The target was a CarD family transcriptional regulator, with the sequence: MSKAKKPDFRPNEFVVYPAHGVGQIVRIEKQEIAGLELELFVISFEKDKMTLRVPTDKAVVVGMRPLSSPDVVSKAMATLKGKARVKKAMWSRRAQEYEQKINSGDLIAIAEVVRDLHRADDQREQSYSERQLYEQALERLTREIGAISGEDEASAQAQIDSVLTSRKPAAA

The starting binder was a nanobody (VHH), with the sequence: EVKLVESGGGLVQPGGSLRLSCAASGSISGIAIMGWYRQTPGKQRDLVADILSSGSTDYGDSVKGRFTISRDNTKNTVYLQMNSLKPEDTAVYYCYGWRPRSGIYWGQGTQVTVSS

Here is the predicted structure of the unmutated complex.
């Protein structure tokens, strides 16, 4: 635990927690038990009305990270422009893979889910579970893009929608 | 709430082995880390080992190579195999679990005594 790999997380900073997306560090708490003093990031996920307490020395190992850099955002947007890549595996296997990508906290992986499922949404014949995964991925992408730019979620979503509707038809 | 129940402590001779277990019950969804700390009289608790639900492990320096932590996610149980025990391993061993939504949970502790 003494490795010098910790990002310098600070109060009021926006961060990404893999399973829950964008949150904001509201404070650092200290707790003591039997002589052991633990520091915890208190992270608010306002859209979900949820709070997490994350030990500061475990934040990196559990996948917590800062908001994506401009280079990563550019790669995510470029990924959205790409051709959808839907595997021929059964839905249950594909759904597991999509869920893993959504919960990974990796912006590029999440963009891939949005890219690959968007076209099925246009057909209006998607199953309920397929639509739910698409909407989860889109929400994760939209929230982070909005947090980085400082724009509201509607503006970030419109930007993403513009990219998706301007790309080439899937059969290419 | 999470309830942690330890078992497996006891008296053992130097060079011997013990296996501790800790079962989580109650609201066990979302336990991201389970593991063990130990406390000798007059000292603060020190990390022995912990394990993420993914299987990733961390060990205190004094126990590496002698202790092995493992986790059964289907039973929400963590095991600590302690081999080549030394007198300095004598301590109260506390199971702990971390749920991001609610914080850290501790067991009541189990005594391990290594003495000839």
């Amino acid at each position: 635990m003494s490795k010098a790999k910790k990002p310098d997380f600070r109060p009021n900073e926006f961060v990404v927690y893999p399973a829950h997306g964008v949150g904001q560090i509201v404070r650092i708490e200290k707790q003591e038990i039997a002589g052991l003093e633990l520091e915890l990031f208190v992270i608010s996920f306002e859209k979900d009305k949820m709070t997490l307490r994350v030990p500061t020395d475990k934040a990196v190992v559990v996948g917590m990270r800062p908001l994506s850099s401009p280079d990563v955002v550019s790669k995510a947007m470029a990924t959205l422009k790409g051709k959808a890549r839907v595997k021929k595996a059964m839905w249950s296997r594909r759904a597991q893979e999509y869920e893993q990508k959504i919960n990974s906290g990796d912006l590029i992986a999440i963009a891939e889910v949005v890219r690959d499922l968007h076209r099925a949404d246009d057909q209006r014949e998607q199953s309920y579970s397929e639509r739910q995964l698409y909407e989860q991925a889109l929400e994760r992408l939209t929230r982070e893009i909005g947090a980085i730019s400082g724009e509201d979620e509607a503006s970030a979503q419109a930007q993403i929608d513009s990219v998706l509707t301007s790309r080439k038809p899937a059969a290419a | 709430e999470v309830k942690l129940v330890e078992s497996g402590g006891g008296l053992v001779q130097p060079g011997g082995s013990l296996r501790l277990s800790c079962a989580a019950s109650g609201s066990i969804s979302g336990i991201a880390i389970m593991g063990w700390y130990r406390q000798t009289p007059g000292k603060q608790r020190d990390l022995v080992a912990d394990i993420l639900s993914s299987g990733s492990t961390d060990y205190g320096d004094s126990v590496k190579g002698r202790f092995t932590i493992s986790r059964d996610n289907t039973k929400n149980t963590v095991y600590l195999q302690m081999n080549s025990l030394k007198p300095e391993d004598t301590a109260v061993y506390y199971c702990y679990g971390w749920r991001p939504r609610s914080g850290i949970y501790w067991g009541q502790g189990t005594q391990v005594t290594v003495s000839s």

The site had a largely hydrophobic patch on the target's strands and an adjoining loop (I33, A34, G35, L36, L38 and L40), further strand residues including Y17, H20 and the run from M50 to P55, and a helical part carrying K58, V61 and V62. All structures and binding effects described here were computational predictions, which only experiments could confirm. Residues are numbered sequentially along each chain, without an antibody numbering scheme.

At the start, the nanobody's framework residues Y37, Q44, R45 and W106, with I104 of CDR3, covered the hydrophobic patch, and its Q39 hydrogen-bonded to the backbone of target A34. In CDR3, W98 and P100 hydrogen-bonded to the backbone of target R53, and W98 also lay against target R53, V54, P55 and V62. Target K58 met I33 of CDR1 and formed salt bridges with D50 and D58 of CDR2. Each round tested a mutation on the baseline, the best design up to that point.

The first round, P100D in CDR3, ranked worse than the starting design. The proline had rested against target L52 and made a backbone-to-backbone hydrogen bond with target R53. Aspartate kept both and added a hydrogen bond to target Y17, yet the gain did not pay off. Proline restricts backbone motion, so replacing it may have loosened the loop.

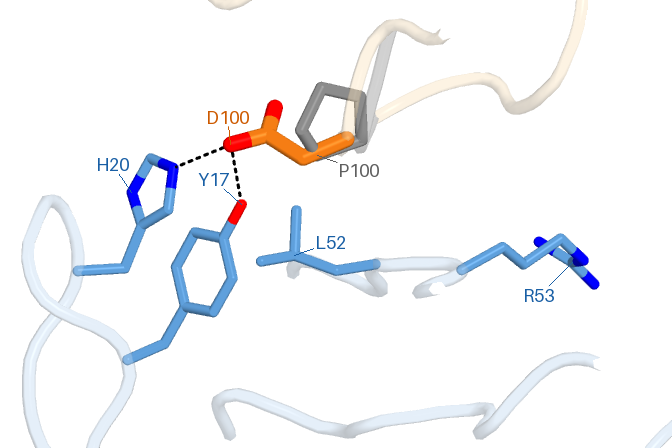
P100D near target Y17, H20, L52 and R53, with the old side chain in gray, the new one in orange and target residues in blue. Each close-up shows one of several predicted models, with close polar atoms joined by dashes; the text follows the consensus of the predictions, so the two can differ.

With R99S, one position earlier in CDR3, predicted affinity was lower. The arginine had made no lasting contact with the target, and the serine only grazed target R53. The contacts did not explain the loss, and R99 stayed.

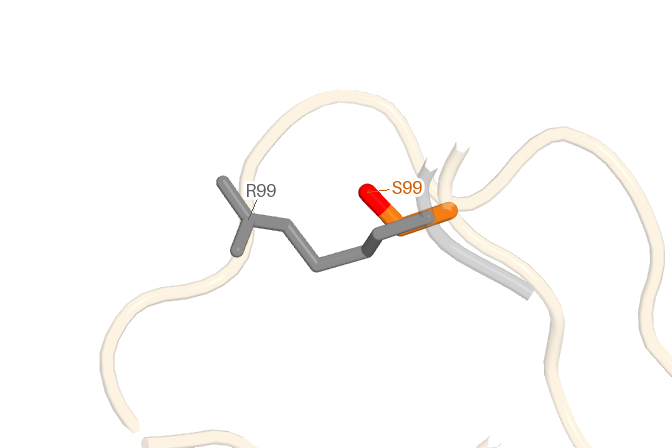
R99S, with no target residue near enough to be drawn.

Y96F, at the base of CDR3, was predicted to destabilize the complex. Tyrosine had just reached target K58, whereas phenylalanine had no consistent contact. The two differ only by a hydroxyl, which may have suited the polar surroundings of the lysine or helped to organize the nanobody's own surface.

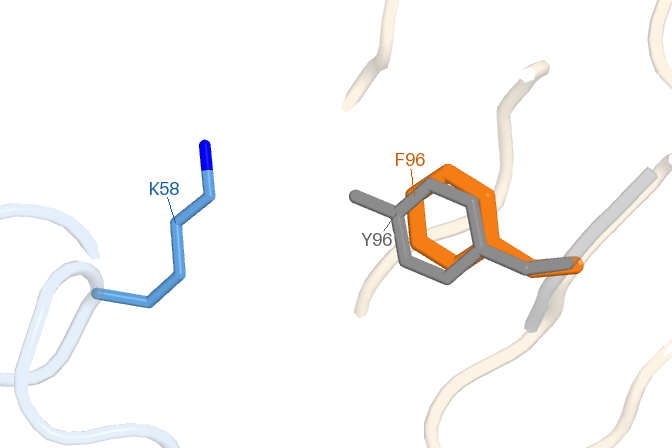
Y96F beside target K58.

R101S in CDR3 was predicted to bind far worse. Arginine had lain against target M50, while serine lost that contact and only brushed target L52. Although arginine is known for its charge, it also has a long hydrocarbon stem that can cover a methionine. Serine probably lacked the reach.

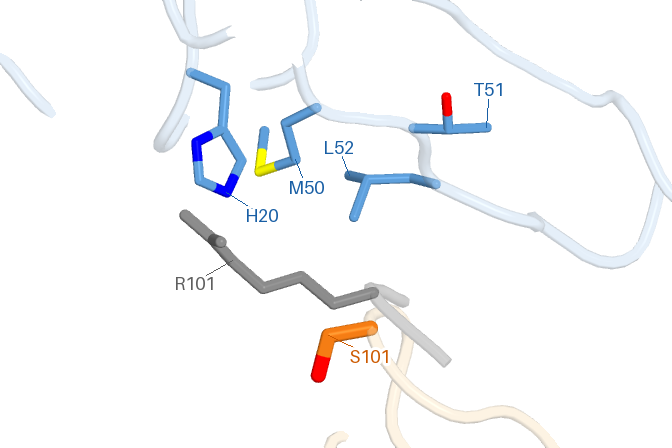
R101S among target H20, M50, T51 and L52.

In CDR2, D50L ranked lower than the baseline. Leucine still touched target K58 but could not replace the aspartate's salt bridge, and the bridge from the nanobody's D58 to the same lysine disappeared too. The likely cost was a positive charge left without its acidic partners. The starting design remained the baseline.

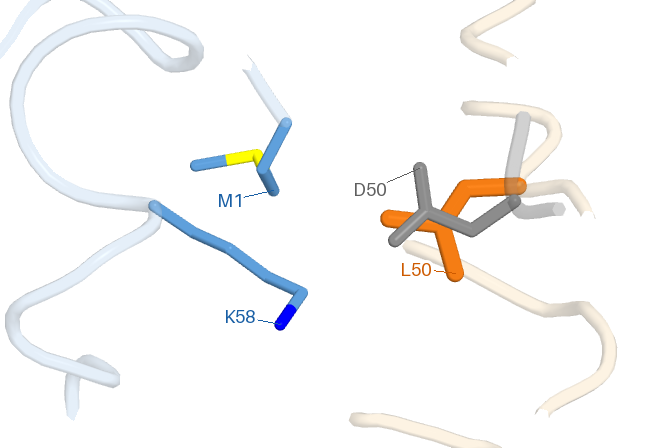
D50L with target M1 and K58.

R99I in CDR3 was predicted to stabilize the complex, and it was carried forward as the new baseline. Neither arginine nor isoleucine held a persistent contact with the target, so the benefit was probably indirect. Removing the charge could not be the whole explanation, since serine had also done that and ranked worse. Isoleucine is branched close to the backbone and favors extended conformations, which may have helped to position its neighbors W98 and P100.

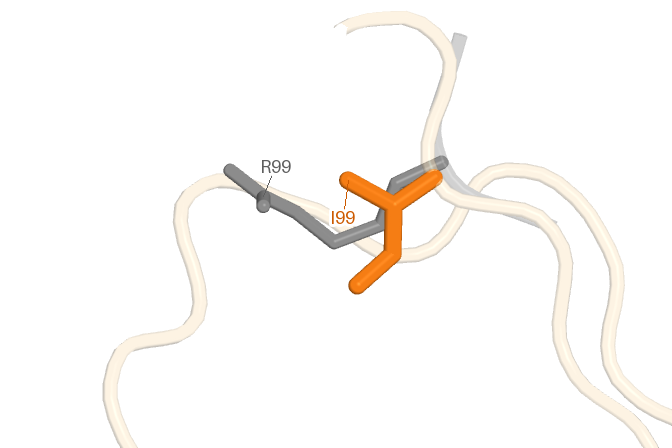
R99I, shown without target residues because none lay close enough.

On this baseline, R101T gave a lower predicted affinity. Threonine settled against target L52, but the arginine's contact with target M50 was lost, as it had been with serine. The drop was smaller than for serine, perhaps because of threonine's extra methyl group, although the baselines differed. Both results suggested that this CDR3 position needed a side chain long enough to reach M50.

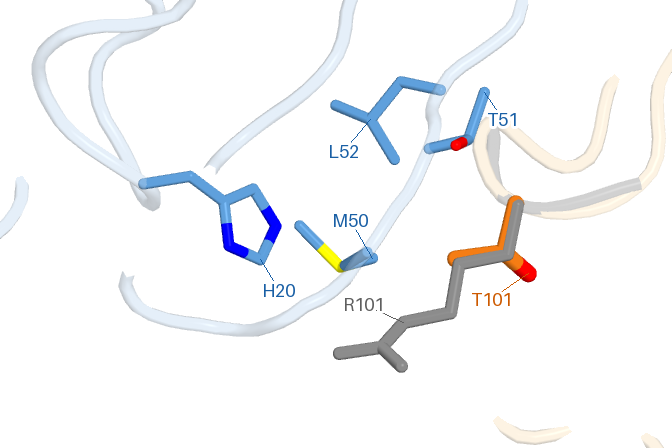
R101T in the neighborhood of target H20, M50, T51 and L52.

P100I ranked far worse. In the current baseline, the proline's only steady contact was its backbone hydrogen bond with target R53. Isoleucine preserved that bond and added nonpolar contacts with target Y17 and L52. As with aspartate, touching more of the target did not help, which again pointed to the shape of CDR3.

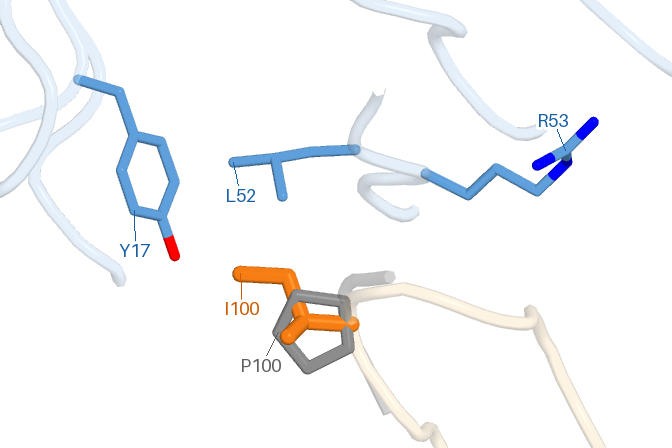
P100I alongside target Y17, L52 and R53.

The smaller replacement P100A was also predicted to bind far worse. Alanine retained the backbone bond to target R53 and touched target L52. Because it is so small, crowding was an unlikely explanation. What it shared with aspartate and isoleucine was the absence of the ring that ties proline's side chain to its backbone.

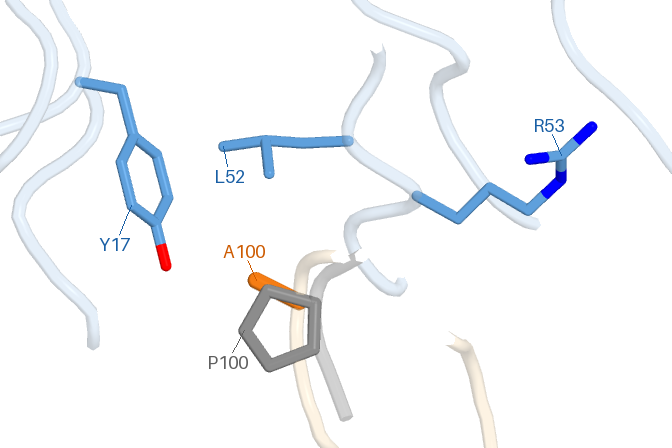
P100A with target Y17, L52 and R53.

In CDR1, I33L raised the predicted affinity and joined R99I in the baseline. Both isoleucine and leucine lay against target K58, whose hydrocarbon stem makes a reasonable partner for a nonpolar side chain. The new contact appeared elsewhere, as the nanobody's L52 in CDR2 came to rest against target V62. Leucine has the same size as isoleucine but branches farther from the backbone, and that change in shape may have let CDR2 sit more snugly against the helical part of the site.

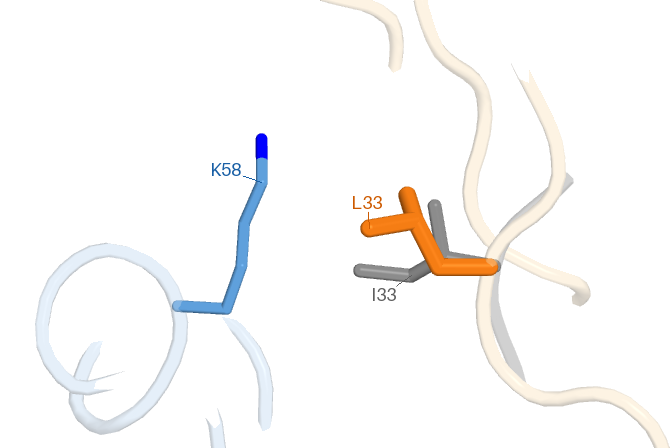
I33L next to target K58.

P100W was predicted to destabilize the complex greatly. Tryptophan reached target Y17 and V62, and the backbone bond to target R53 survived. Acidic, small, branched and aromatic replacements had now all kept this bond and still ranked below proline. The simplest inference was that proline contributed by holding CDR3 in a suitable conformation.

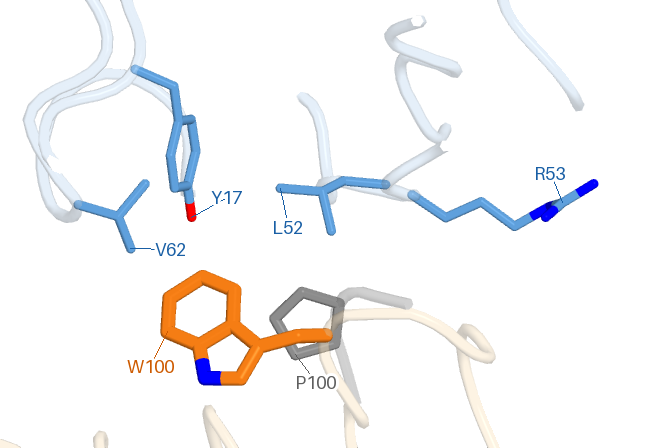
P100W amid target Y17, L52, R53 and V62.

Back in CDR1, L33N ranked far lower. Leucine had been in contact with target K58, but with asparagine the binder could not be placed on the target with confidence, so no new contacts could be trusted. Asparagine is roughly as large as leucine but polar. Together with the isoleucine result, this tentatively suggested a need for a hydrophobic side chain here.

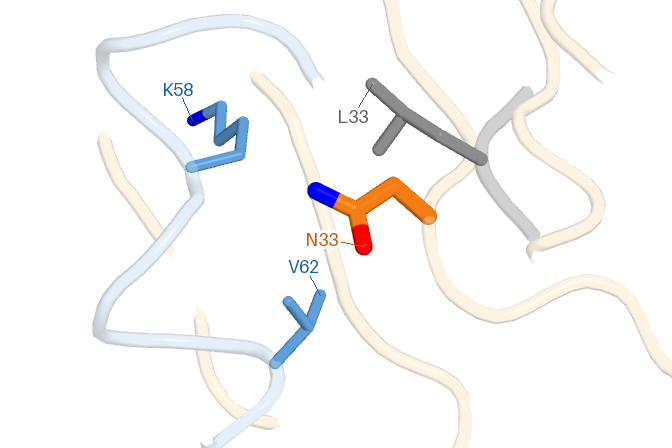
L33N with target K58 and V62.

S56G in CDR2 left the predicted affinity about unchanged, and the baseline was kept. Serine had only skimmed target V61, and glycine made no regular contact. The contact between the nanobody's L52 and target V62 also vanished without an evident penalty, a reason to be cautious about crediting it for the gain from I33L.

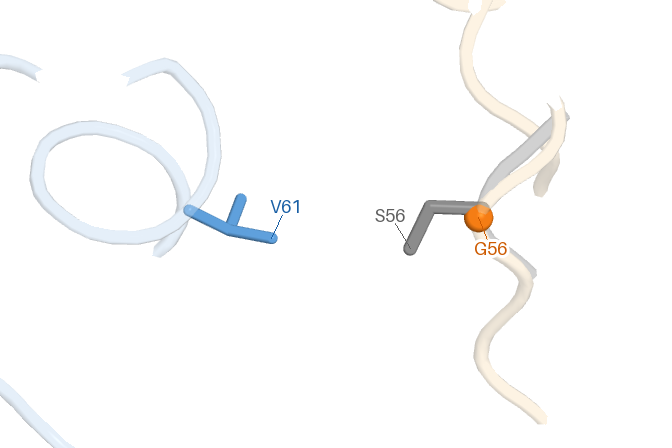
S56G near target V61.

For G103L in CDR3, predicted affinity was much lower. Glycine and leucine each made only marginal contact with target R53, but farther away the framework residue R45 lost its contact with target L36. Glycine can adopt backbone angles that are difficult for other residues, so leucine may have distorted the loop and shifted the framework on the hydrophobic patch.

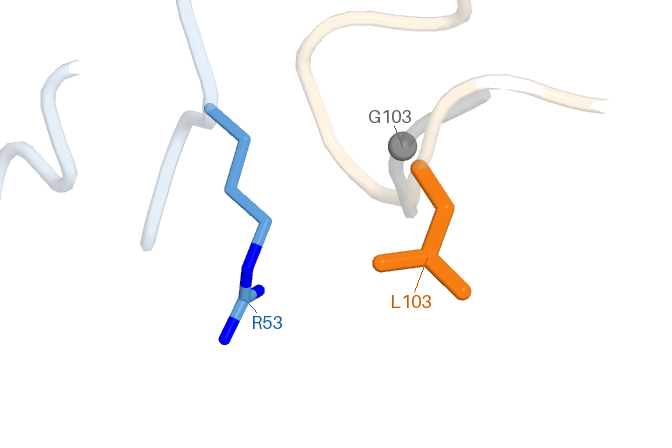
G103L beside target R53.

S56Y ranked about level with the baseline and was not adopted. Tyrosine turned the serine's faint touch on target V61 into proper packing. Since neither removing the side chain nor enlarging it had mattered much, this CDR2 position appeared to be a tolerant edge of the interface.

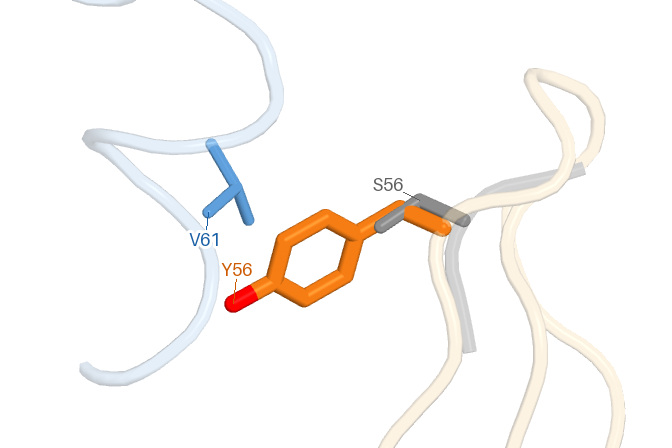
S56Y with target V61.

S102N in CDR3 made no appreciable difference to predicted binding. Serine and asparagine both sat at the fringe of target R53, so the exchange of small polar residues left the contacts much as they were. Serine was retained.

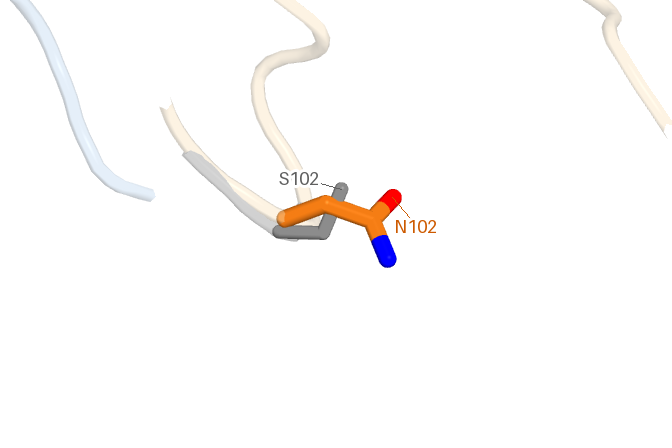
S102N, with no target residue within drawing distance.

With D58T in CDR2, the design ranked about the same, and the baseline again stood. The nanobody's salt bridge to target K58 became a hydrogen bond from threonine. A neutral polar partner seemed sufficient here, presumably because the nanobody's D50 still supplied a negative charge. This contrasted with D50L, which had cost the lysine both of its bridges.

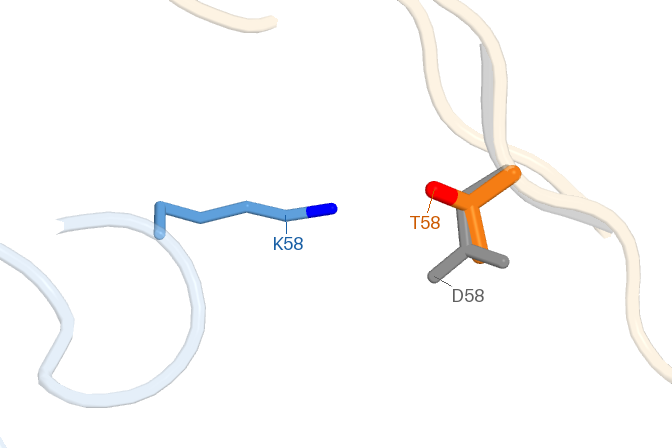
D58T next to target K58.

The best design overall carried I33L+R99I and ranked far better than the start. Its sequence was: EVKLVESGGGLVQPGGSLRLSCAASGSISGIALMGWYRQTPGKQRDLVADILSSGSTDYGDSVKGRFTISRDNTKNTVYLQMNSLKPEDTAVYYCYGWIPRSGIYWGQGTQVTVSS

Its interface was predicted with confidence. The nanobody's L52 lay against target V61 and V62, its I104 now also reached target L40, and its W106 also reached target L38. The starting contacts from its Q39 and R45 to target A34 were no longer among the steady ones.

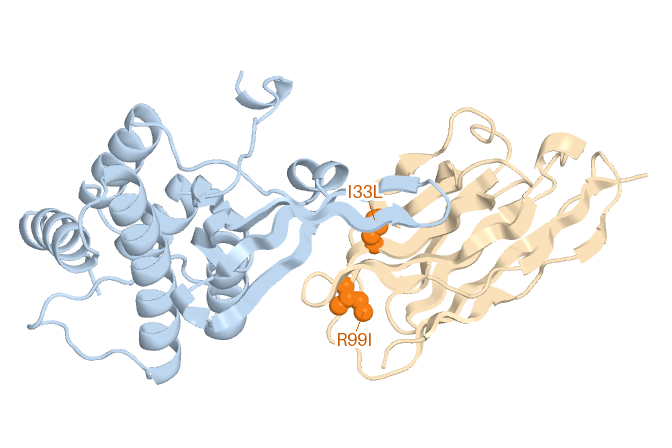
The whole final complex, with the target in pale blue, the binder in pale orange and the side chains that differ from the start as orange spheres.

Taken together, the predictions favored a binder that surrounded target K58 with both nonpolar and polar partners. That meant a hydrophobic residue at nanobody position 33, preferably leucine, an aspartate at 50, tyrosine rather than phenylalanine at 96, and either aspartate or threonine at 58. Along the target strand from M50 to R53, they favored proline at nanobody position 100, a long arginine at 101 and glycine at 103, with isoleucine at 99 probably supporting the loop. The nanobody's W98 on that strand, and its Y37, R45, I104 and W106 on the hydrophobic patch, also carried the modelled interface, although they were never mutated. Positions 56 and 102 tolerated the changes tried.

The changes to avoid, according to the predictions, were replacing P100, shortening R101, adding bulk at G103, making position 33 polar and removing the charge at D50. Extra contacts alone did not raise predicted affinity, and this target appeared to prefer a well-shaped CDR3 and well-matched partners for its lysine.